# A minibinder against HesB, substitution by substitution

The starting design was an 85-residue minibinder set against the Fe-S cluster assembly protein HesB from a Gammaproteobacteria bacterium. All structures here were predicted, and every binding outcome was computed from them rather than measured.

Target sequence: MINITKEAQVIFKKEIDKEENKNFKLRIAVMKKEGSNFQYALGFDDNITSNDKVLNINDVEVIISNISFEMCDGMTIDYVELEKNQFNFIFLNPKDPNYVEPKE

Starting design: LITAELLSKKEKEEIASEALDIYYNQYSKLKVVEVNGYPAREVEVTVDGEDWTVYFINYNNSDDPDSYVFVIATKGDLAYLVFSR

A model of the two together, with the target as the first chain:
């Protein structure tokens, strides 16, 4: 199960409503290069194959390949202010070897 | 802390155009790395003075240039979906 916070959902819905993203869904991709850490990619996509899962998460339609899903099942996507007026998506993935759970 | 951002349509189109040209014209010379257990071809592009490393990921394990499934652009630790097929 993948979770999307309210904060992230608001941003994704704004992007989905753009004309350029009409008829597209949010694709989540997890990329692990040999010898490197996990990287996460987001984008809008209309290509769905039998190797994909299609999910509805907090009213956001999501495409994720079966391979990527295995790497991030249980992940939460949040949208946070990392510095004053600087907001970013973050990926809280318990399956990521470099993930450090916040003490709070 | 791992972050990502969304590319604008203009950025996606510019990166895709440059990367596809190099990918097909230089396919046999491209560096191949392993991504998620699959081969991926690495393409370097410069768009509006910014350098990107673009990966064409061949989830079907083919040596056919048309076998790629995902195109992901990276800049440092950030990754962006450009397109899929």
């Amino acid at each position: 199960m993948i979770n999307i916070t309210k904060e992230a959902q608001v941003i994704f819905k704004k992007e989905i409503d753009k004309e350029e993203n009409k008829n597209f869904k949010l694709r989540i991709a997890v990329m692990k290069k040999e010898g490197s850490n996990f990287q996460y990619a987001l984008g809008f996509d209309d290509n769905i194959t039998s190797n994909d899962k299609v999910l509805n998460i907090n009213d956001v339609e999501v495409i994720i390949s079966n391979i990527s899903f295995e790497m991030c099942d249980g992940m939460t996507i949040d949208y946070v202010e990392l510095e004053k007026n600087q907001f970013n998506f973050i990926f809280l993935n318990p399956k990521d070897p470099n993930y450090v759970e916040p003490k709070e | 802390l791992i972050t990502a951002e969304l590319l604008s349509k203009k950025e996606k189109e510019e990166i895709a155009s440059e990367a596809l040209d190099i990918y097909y014209n230089q396919y046999s010379k491209l560096k191949v790395v392993e991504v998620n257990g699959y081969p991926a071809r690495e393409v370097e592009v410069t768009v509006d003075g910014e350098d990107w490393t673009v990966y064409f990921i061949n989830y079907n394990n083919s040596d056919d240039p048309d076998s790629y499934v995902f195109v992901i652009a990276t800049k440092g630790d950030l990754a962006y979906l450009v397109f899929s097929r």

The binder's N-terminal loop lay across target Y40, L82, N88, I90 and F91, while its fifth strand paired with the backbone of target L42. Binder V35 and I72 rested on target M31, and binder F70 leaned against target R27. In the loop after the first strand, binder N36 hydrogen-bonded to the backbone of target V30 and K32 and sat against target I67 and M71. This design served as the current lead until a variant outranked it.

## The first helix and first strand

In trial 1, where K9V was made, predicted affinity was preserved. The lysine, in the binder's first helix, had rested against target E20, and valine did the same, while binder K12 gained a hydrogen bond to the backbone of target F44. A lysine near a glutamate suggests a useful charge pair, but removing this charge had no apparent cost. The current lead kept K9.

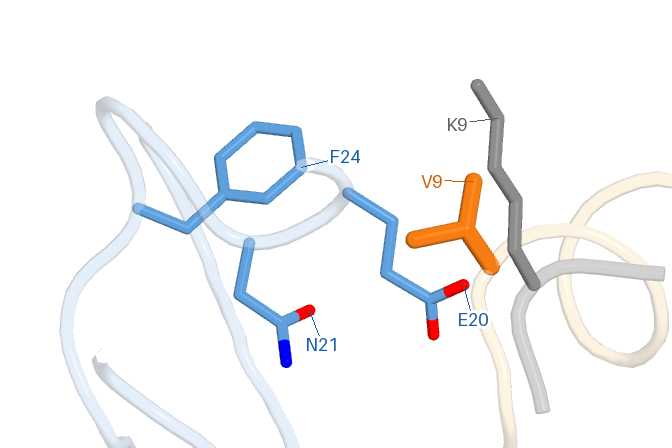
K9V is shown with the old side chain in gray, the new one in orange, and target E20, N21 and F24 in blue. In every panel, a dashed line is a polar contact in that particular model; a bond that most other predictions lack is treated as absent in the text.

Trial 2 set V35L against the current lead, and modelled binding was weaker. Valine in the first strand had fitted against target M31 and K33, whereas the leucine variant could not be placed reliably on the target. A short, β-branched side chain suits a strand, and the longer leucine may have crowded this spot, although no dependable structure was available to confirm that. V35 stayed.

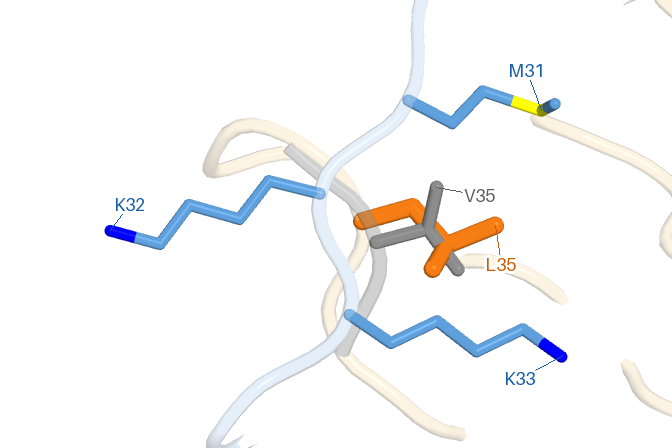
V35L is shown beside target M31, K32 and K33.

## The N-terminal loop and the sheet

The E5R variant of trial 3 brought neither gain nor loss in predicted binding. Glutamate in the N-terminal loop had hydrogen-bonded to target N88, while arginine found no lasting partner. Binder A79 also lost contact with target A41. The bond to N88 was probably worth little, as is common where water competes for polar groups. The substitution was not kept.

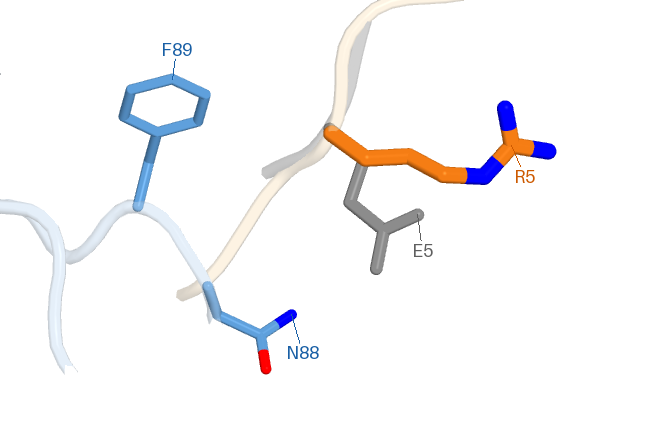
E5R is shown near target N88 and F89.

In trial 4, no effect on affinity was expected from F70T. The phenylalanine on the fourth strand had lain against target R27, and the smaller threonine made no consistent contact. Binder S84 meanwhile exchanged its hydrogen bond to target D45 for contact with R27. The aromatic ring therefore seemed dispensable, but with nothing gained the current lead retained it.

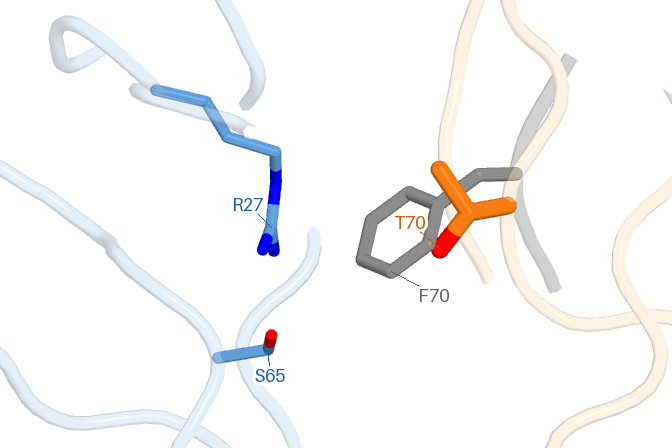
F70T is shown with target R27 and S65.

For L78S, in trial 5, computed binding held steady. Leucine on the fifth strand only grazed target Q39, as did serine. Such a peripheral position could apparently change in both size and polarity without consequence, and L78 was left in place.

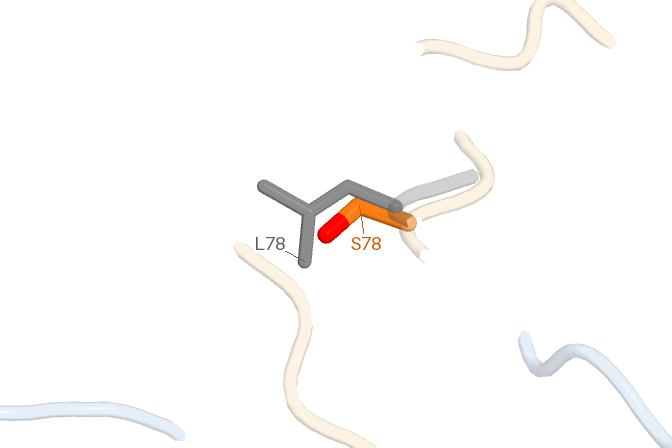
L78S is shown with no target residue near enough to be drawn.

By the model's reckoning, the E34K variant of trial 6 was as good a binder as the current lead. Binder E34, in the first strand, had shared a backbone hydrogen bond with target E34, bringing like charges close together. Lysine kept the bond and removed that pairing, and binder V33 gained contact with target K33. The repulsion was presumably mild, perhaps screened by solvent. E34K was not carried forward.

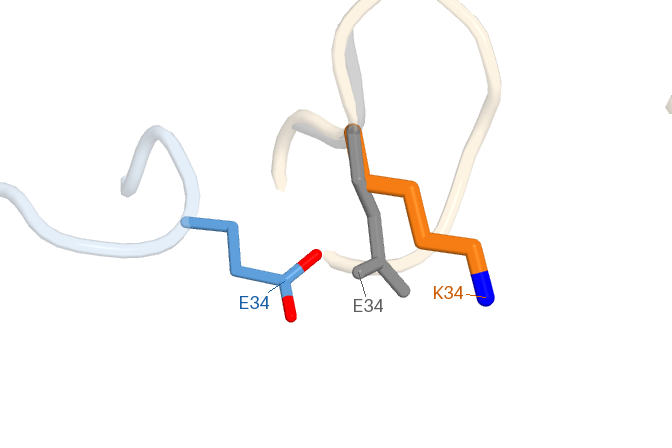
Binder substitution E34K is shown opposite the target's own E34.

When S84Y was made in trial 7, predicted affinity fell. Serine on the fifth strand had hydrogen-bonded to target D45, but the tyrosine variant yielded no trustworthy arrangement of the complex. Both residues carry a hydroxyl, yet tyrosine holds it at the far end of a bulky ring, which may not have fitted here. S84 was retained.

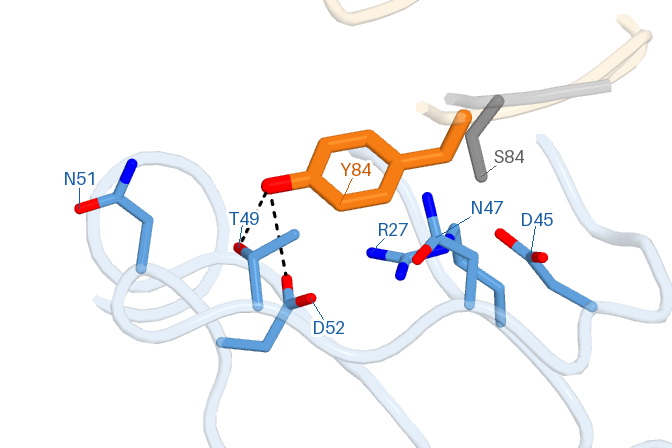
S84Y is shown among target R27, D45, N47, T49, N51 and D52.

## The loops around the sheet

Trial 8 compared L1F with the current lead, and the two were predicted to bind equivalently. Phenylalanine at the binder's N-terminus covered target L82 and I90 just as leucine had, while binder E5 lost its hydrogen bond to target N88. This hydrophobic patch seemed to accept an aliphatic or an aromatic partner equally well. L1 stayed.

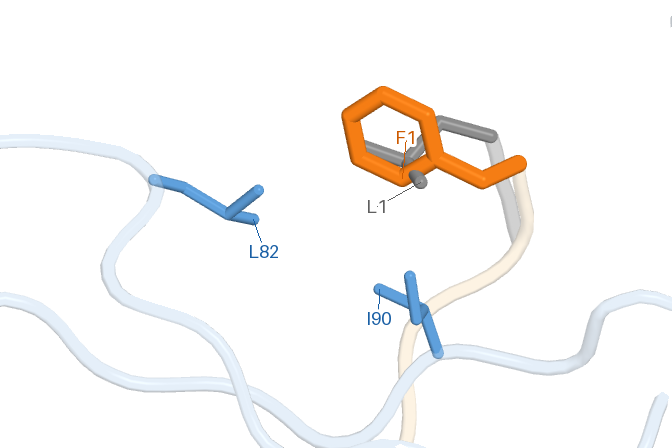
L1F is shown against target L82 and I90.

The D77T variant of trial 9 was neither better nor worse in modelled binding, and was set aside. Both residues, in the loop before the fifth strand, hydrogen-bonded to target Q39 through their backbone. A main-chain contact can survive a change of side chain, which likely explained the tolerance.

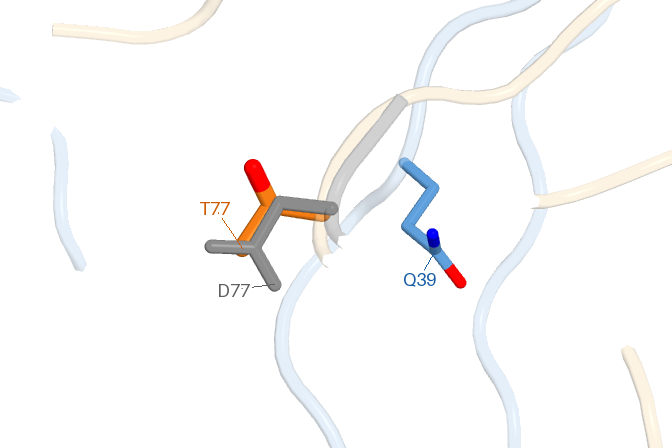
D77T is shown next to target Q39.

In trial 10, the predicted effect of N36F on affinity was severely detrimental. Asparagine had tied its loop to the backbone of target V30 and K32 while nestling against target I67 and M71. With phenylalanine, the binder's position became uncertain. The ring cannot make an amide's hydrogen bonds and needs much more room, so lost bonding and crowding were both plausible causes. N36 was kept.

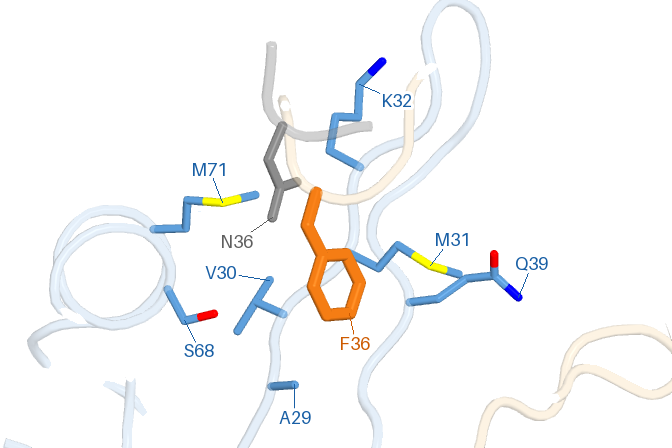
The N36F variant is laid onto the earlier design's pose, with target residues including V30, M31, K32 and M71.

For I2K, in trial 11, predicted binding was higher. Isoleucine in the N-terminal loop had rested on target Y40 and paired with the backbone of target F91. Lysine preserved both interactions, then added a salt bridge to target D96 and a hydrogen bond to the backbone of target F38. Elsewhere, binder A4 met target L42 and binder I57 met target M31.

Lysine probably suited the site because its methylene groups could stand in for a hydrophobic residue while its charged tip reached polar partners beyond. The I2K variant became the current lead.

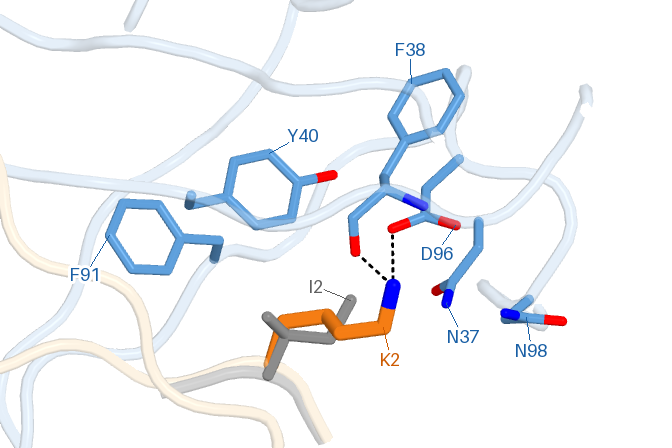
I2K is shown with target N37, F38, Y40, F91, D96 and N98.

The model judged the N36D variant of trial 12 a weaker binder than the current lead. Aspartate hydrogen-bonded to target S65 and S68, abandoning the asparagine's bonds to target V30 and K32 and its contacts with I67 and M71. Binder L78 and A79 picked up target Q39, but binder I57, Y59 and F70 parted from target M31, I67 and S65, respectively.

Aspartate is about the size of asparagine, but its side chain is charged and cannot donate a hydrogen bond to a backbone carbonyl. That difference may have unseated the loop. The substitution was dropped.

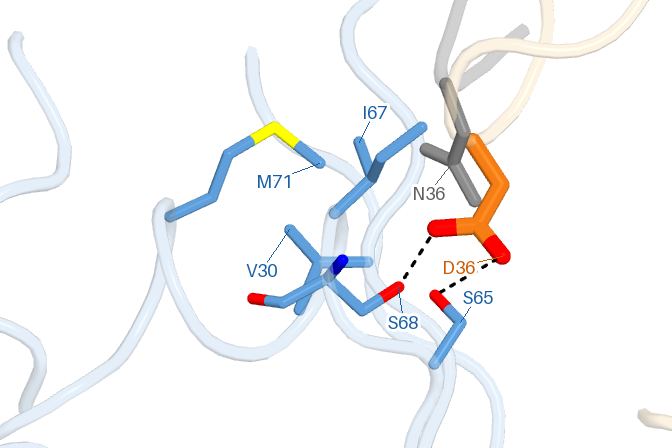
N36D is shown with the old binder laid onto the new pose, near target V30, S65, I67, S68 and M71.

## The sheet face and its flanks

With F70E in trial 13, the binder's expected affinity climbed. Phenylalanine had been lying against target R27 and S65, and glutamate formed a salt bridge with R27. Binder Y55 gained contact with target M31, while binder L6, I57 and A79 lost theirs with target F89, M31 and A41, respectively.

Because threonine had removed the same ring without benefit, albeit in an earlier background, the gain most likely came from giving the target's arginine an opposite charge. The current lead now carried I2K/F70E.

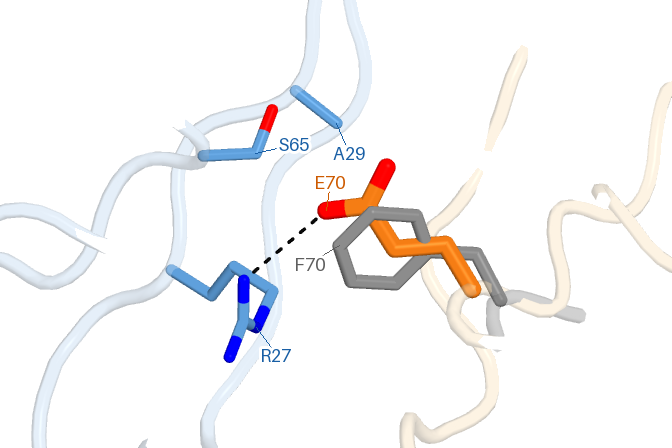
F70E is shown with target R27, A29 and S65.

Trial 14 weighed E5R against this current lead, and computed binding was equivalent. By now the loop glutamate only brushed target L42 and N88, and arginine kept just a glancing contact with L42. Binder V35 gained contact with target K33. A charge reversal tolerated in both backgrounds suggested that binder position 5 contributed little, and E5 remained.

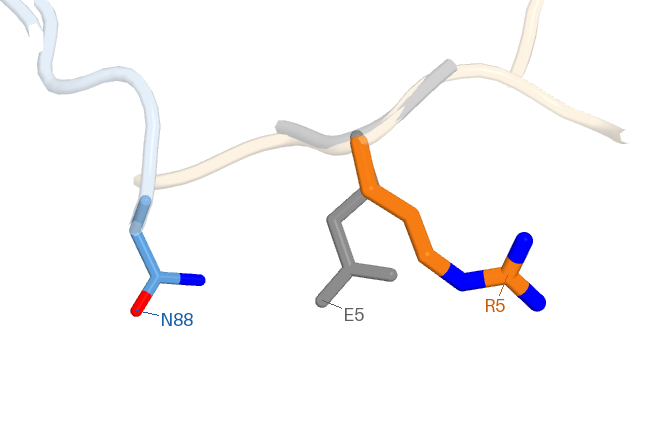
E5R is shown beside target N88.

The Q26D variant of trial 15 offered no predicted gain or loss. Neither residue at this position in the first helix engaged the target consistently. A hydrogen bond appeared between binder S84 and target N47, with no evident link to the substitution. The current lead was unchanged.

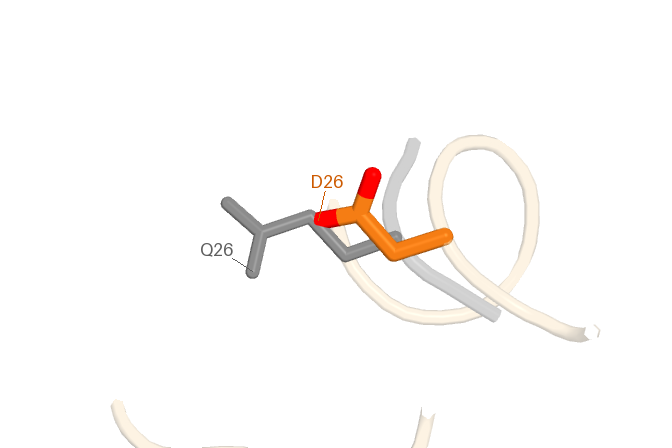
Q26D is shown without target residues, as none lies close enough to be drawn.

In trial 16, the modelled effect of L81Y on affinity was beneficial. Leucine on the fifth strand had touched target R27 and G43. Tyrosine spread across target R27, A29, A41 and L42 and made the backbone hydrogen bond with L42 that leucine had shown in the starting design.

The broad ring probably filled space over the target's small alanine side chains. Binder S84 also bonded to target N47, but that bond had brought no gain in the previous trial. The current lead became I2K/F70E/L81Y.

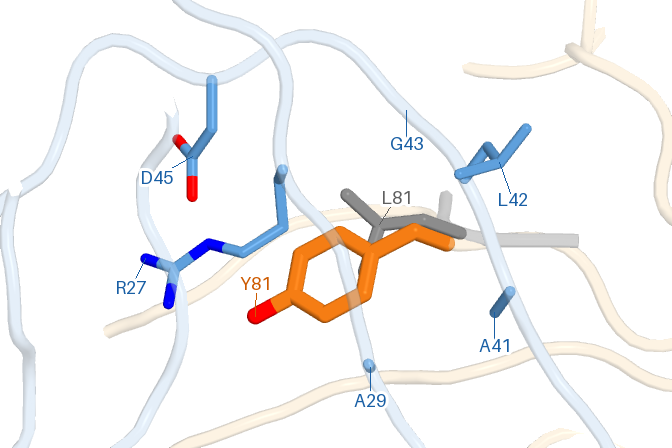
L81Y is shown with target R27, A29, A41, L42, G43 and D45.

For N36D, made on this background in trial 17, computed binding was lower. This time aspartate kept hydrogen bonding to target K32 and contact with I67, but lost target V30 and M71. The backbone bond between binder E34 and target E34 disappeared, along with their close approach of like charges, and binder Y55 left target M31.

New contacts from binder A4, I57 and Y68 to target F89, M31 and T49, respectively, evidently did not compensate. Both aspartate variants had lost the bond to target V30, supporting the inference that the amide mattered. N36 stayed.

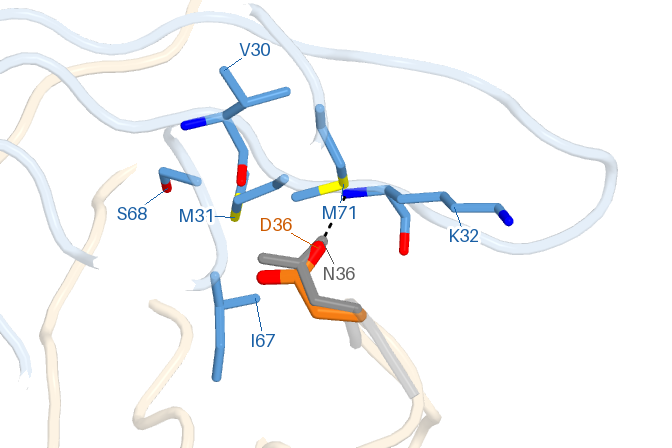
N36D is shown among target V30, M31, K32, I67, S68 and M71.

By the model's estimate, the T74L variant of trial 18 bound more weakly than the current lead. Threonine on the fourth strand had rested on target M31. Leucine kept that contact and also reached target Q39, while binder V69 lost touch with target N51. These contacts did not clearly explain the decline, though the loss of a compact, β-branched strand residue echoed V35L. T74 was retained.

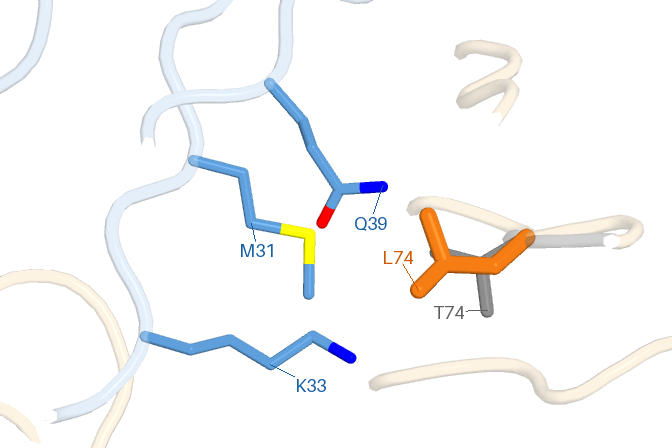
T74L is shown near target M31, K33 and Q39.

## The whole interface

The best design overall was I2K/F70E/L81Y, which ranked far above the start in predicted binding and had a confidently modelled interface.

Final design: LKTAELLSKKEKEEIASEALDIYYNQYSKLKVVEVNGYPAREVEVTVDGEDWTVYFINYNNSDDPDSYVEVIATKGDLAYYVFSR

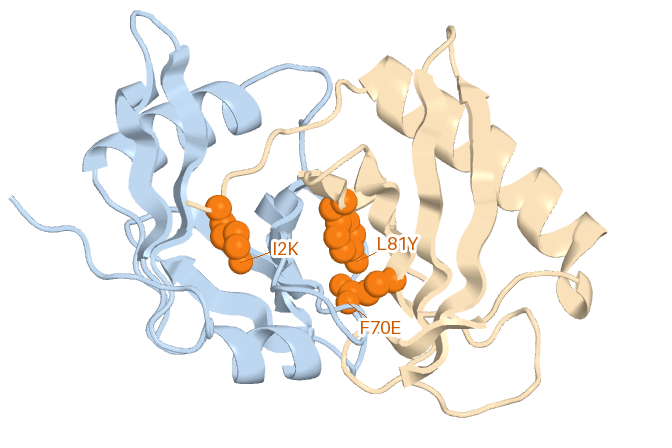
The final complex is shown with the target in pale blue, the binder in pale orange, and the side chains that differ from the start as orange spheres.

The predictions favored a lysine at binder position 2, able to lie along target Y40 and reach target D96, a glutamate at position 70 opposite target R27, and a tyrosine at position 81 over target A29 and A41. They also favored keeping asparagine at binder position 36, bonded to the backbone of target V30 and K32. Compact binder V35 and T74 suited the surface around target M31, and the small, polar binder S84 suited the site beside target D45.

The substitutions tried at binder positions 1, 5, 9, 26, 34, 77 and 78 made little predicted difference. The changes to avoid were leucine at 35 or 74, tyrosine at 84, and aspartate or especially phenylalanine at 36. Overall, the predictions favored a binder that met target D96 and R27 with opposite charges, covered the target's alanines with an aromatic ring, and kept a small, neutral amide against the target's backbone.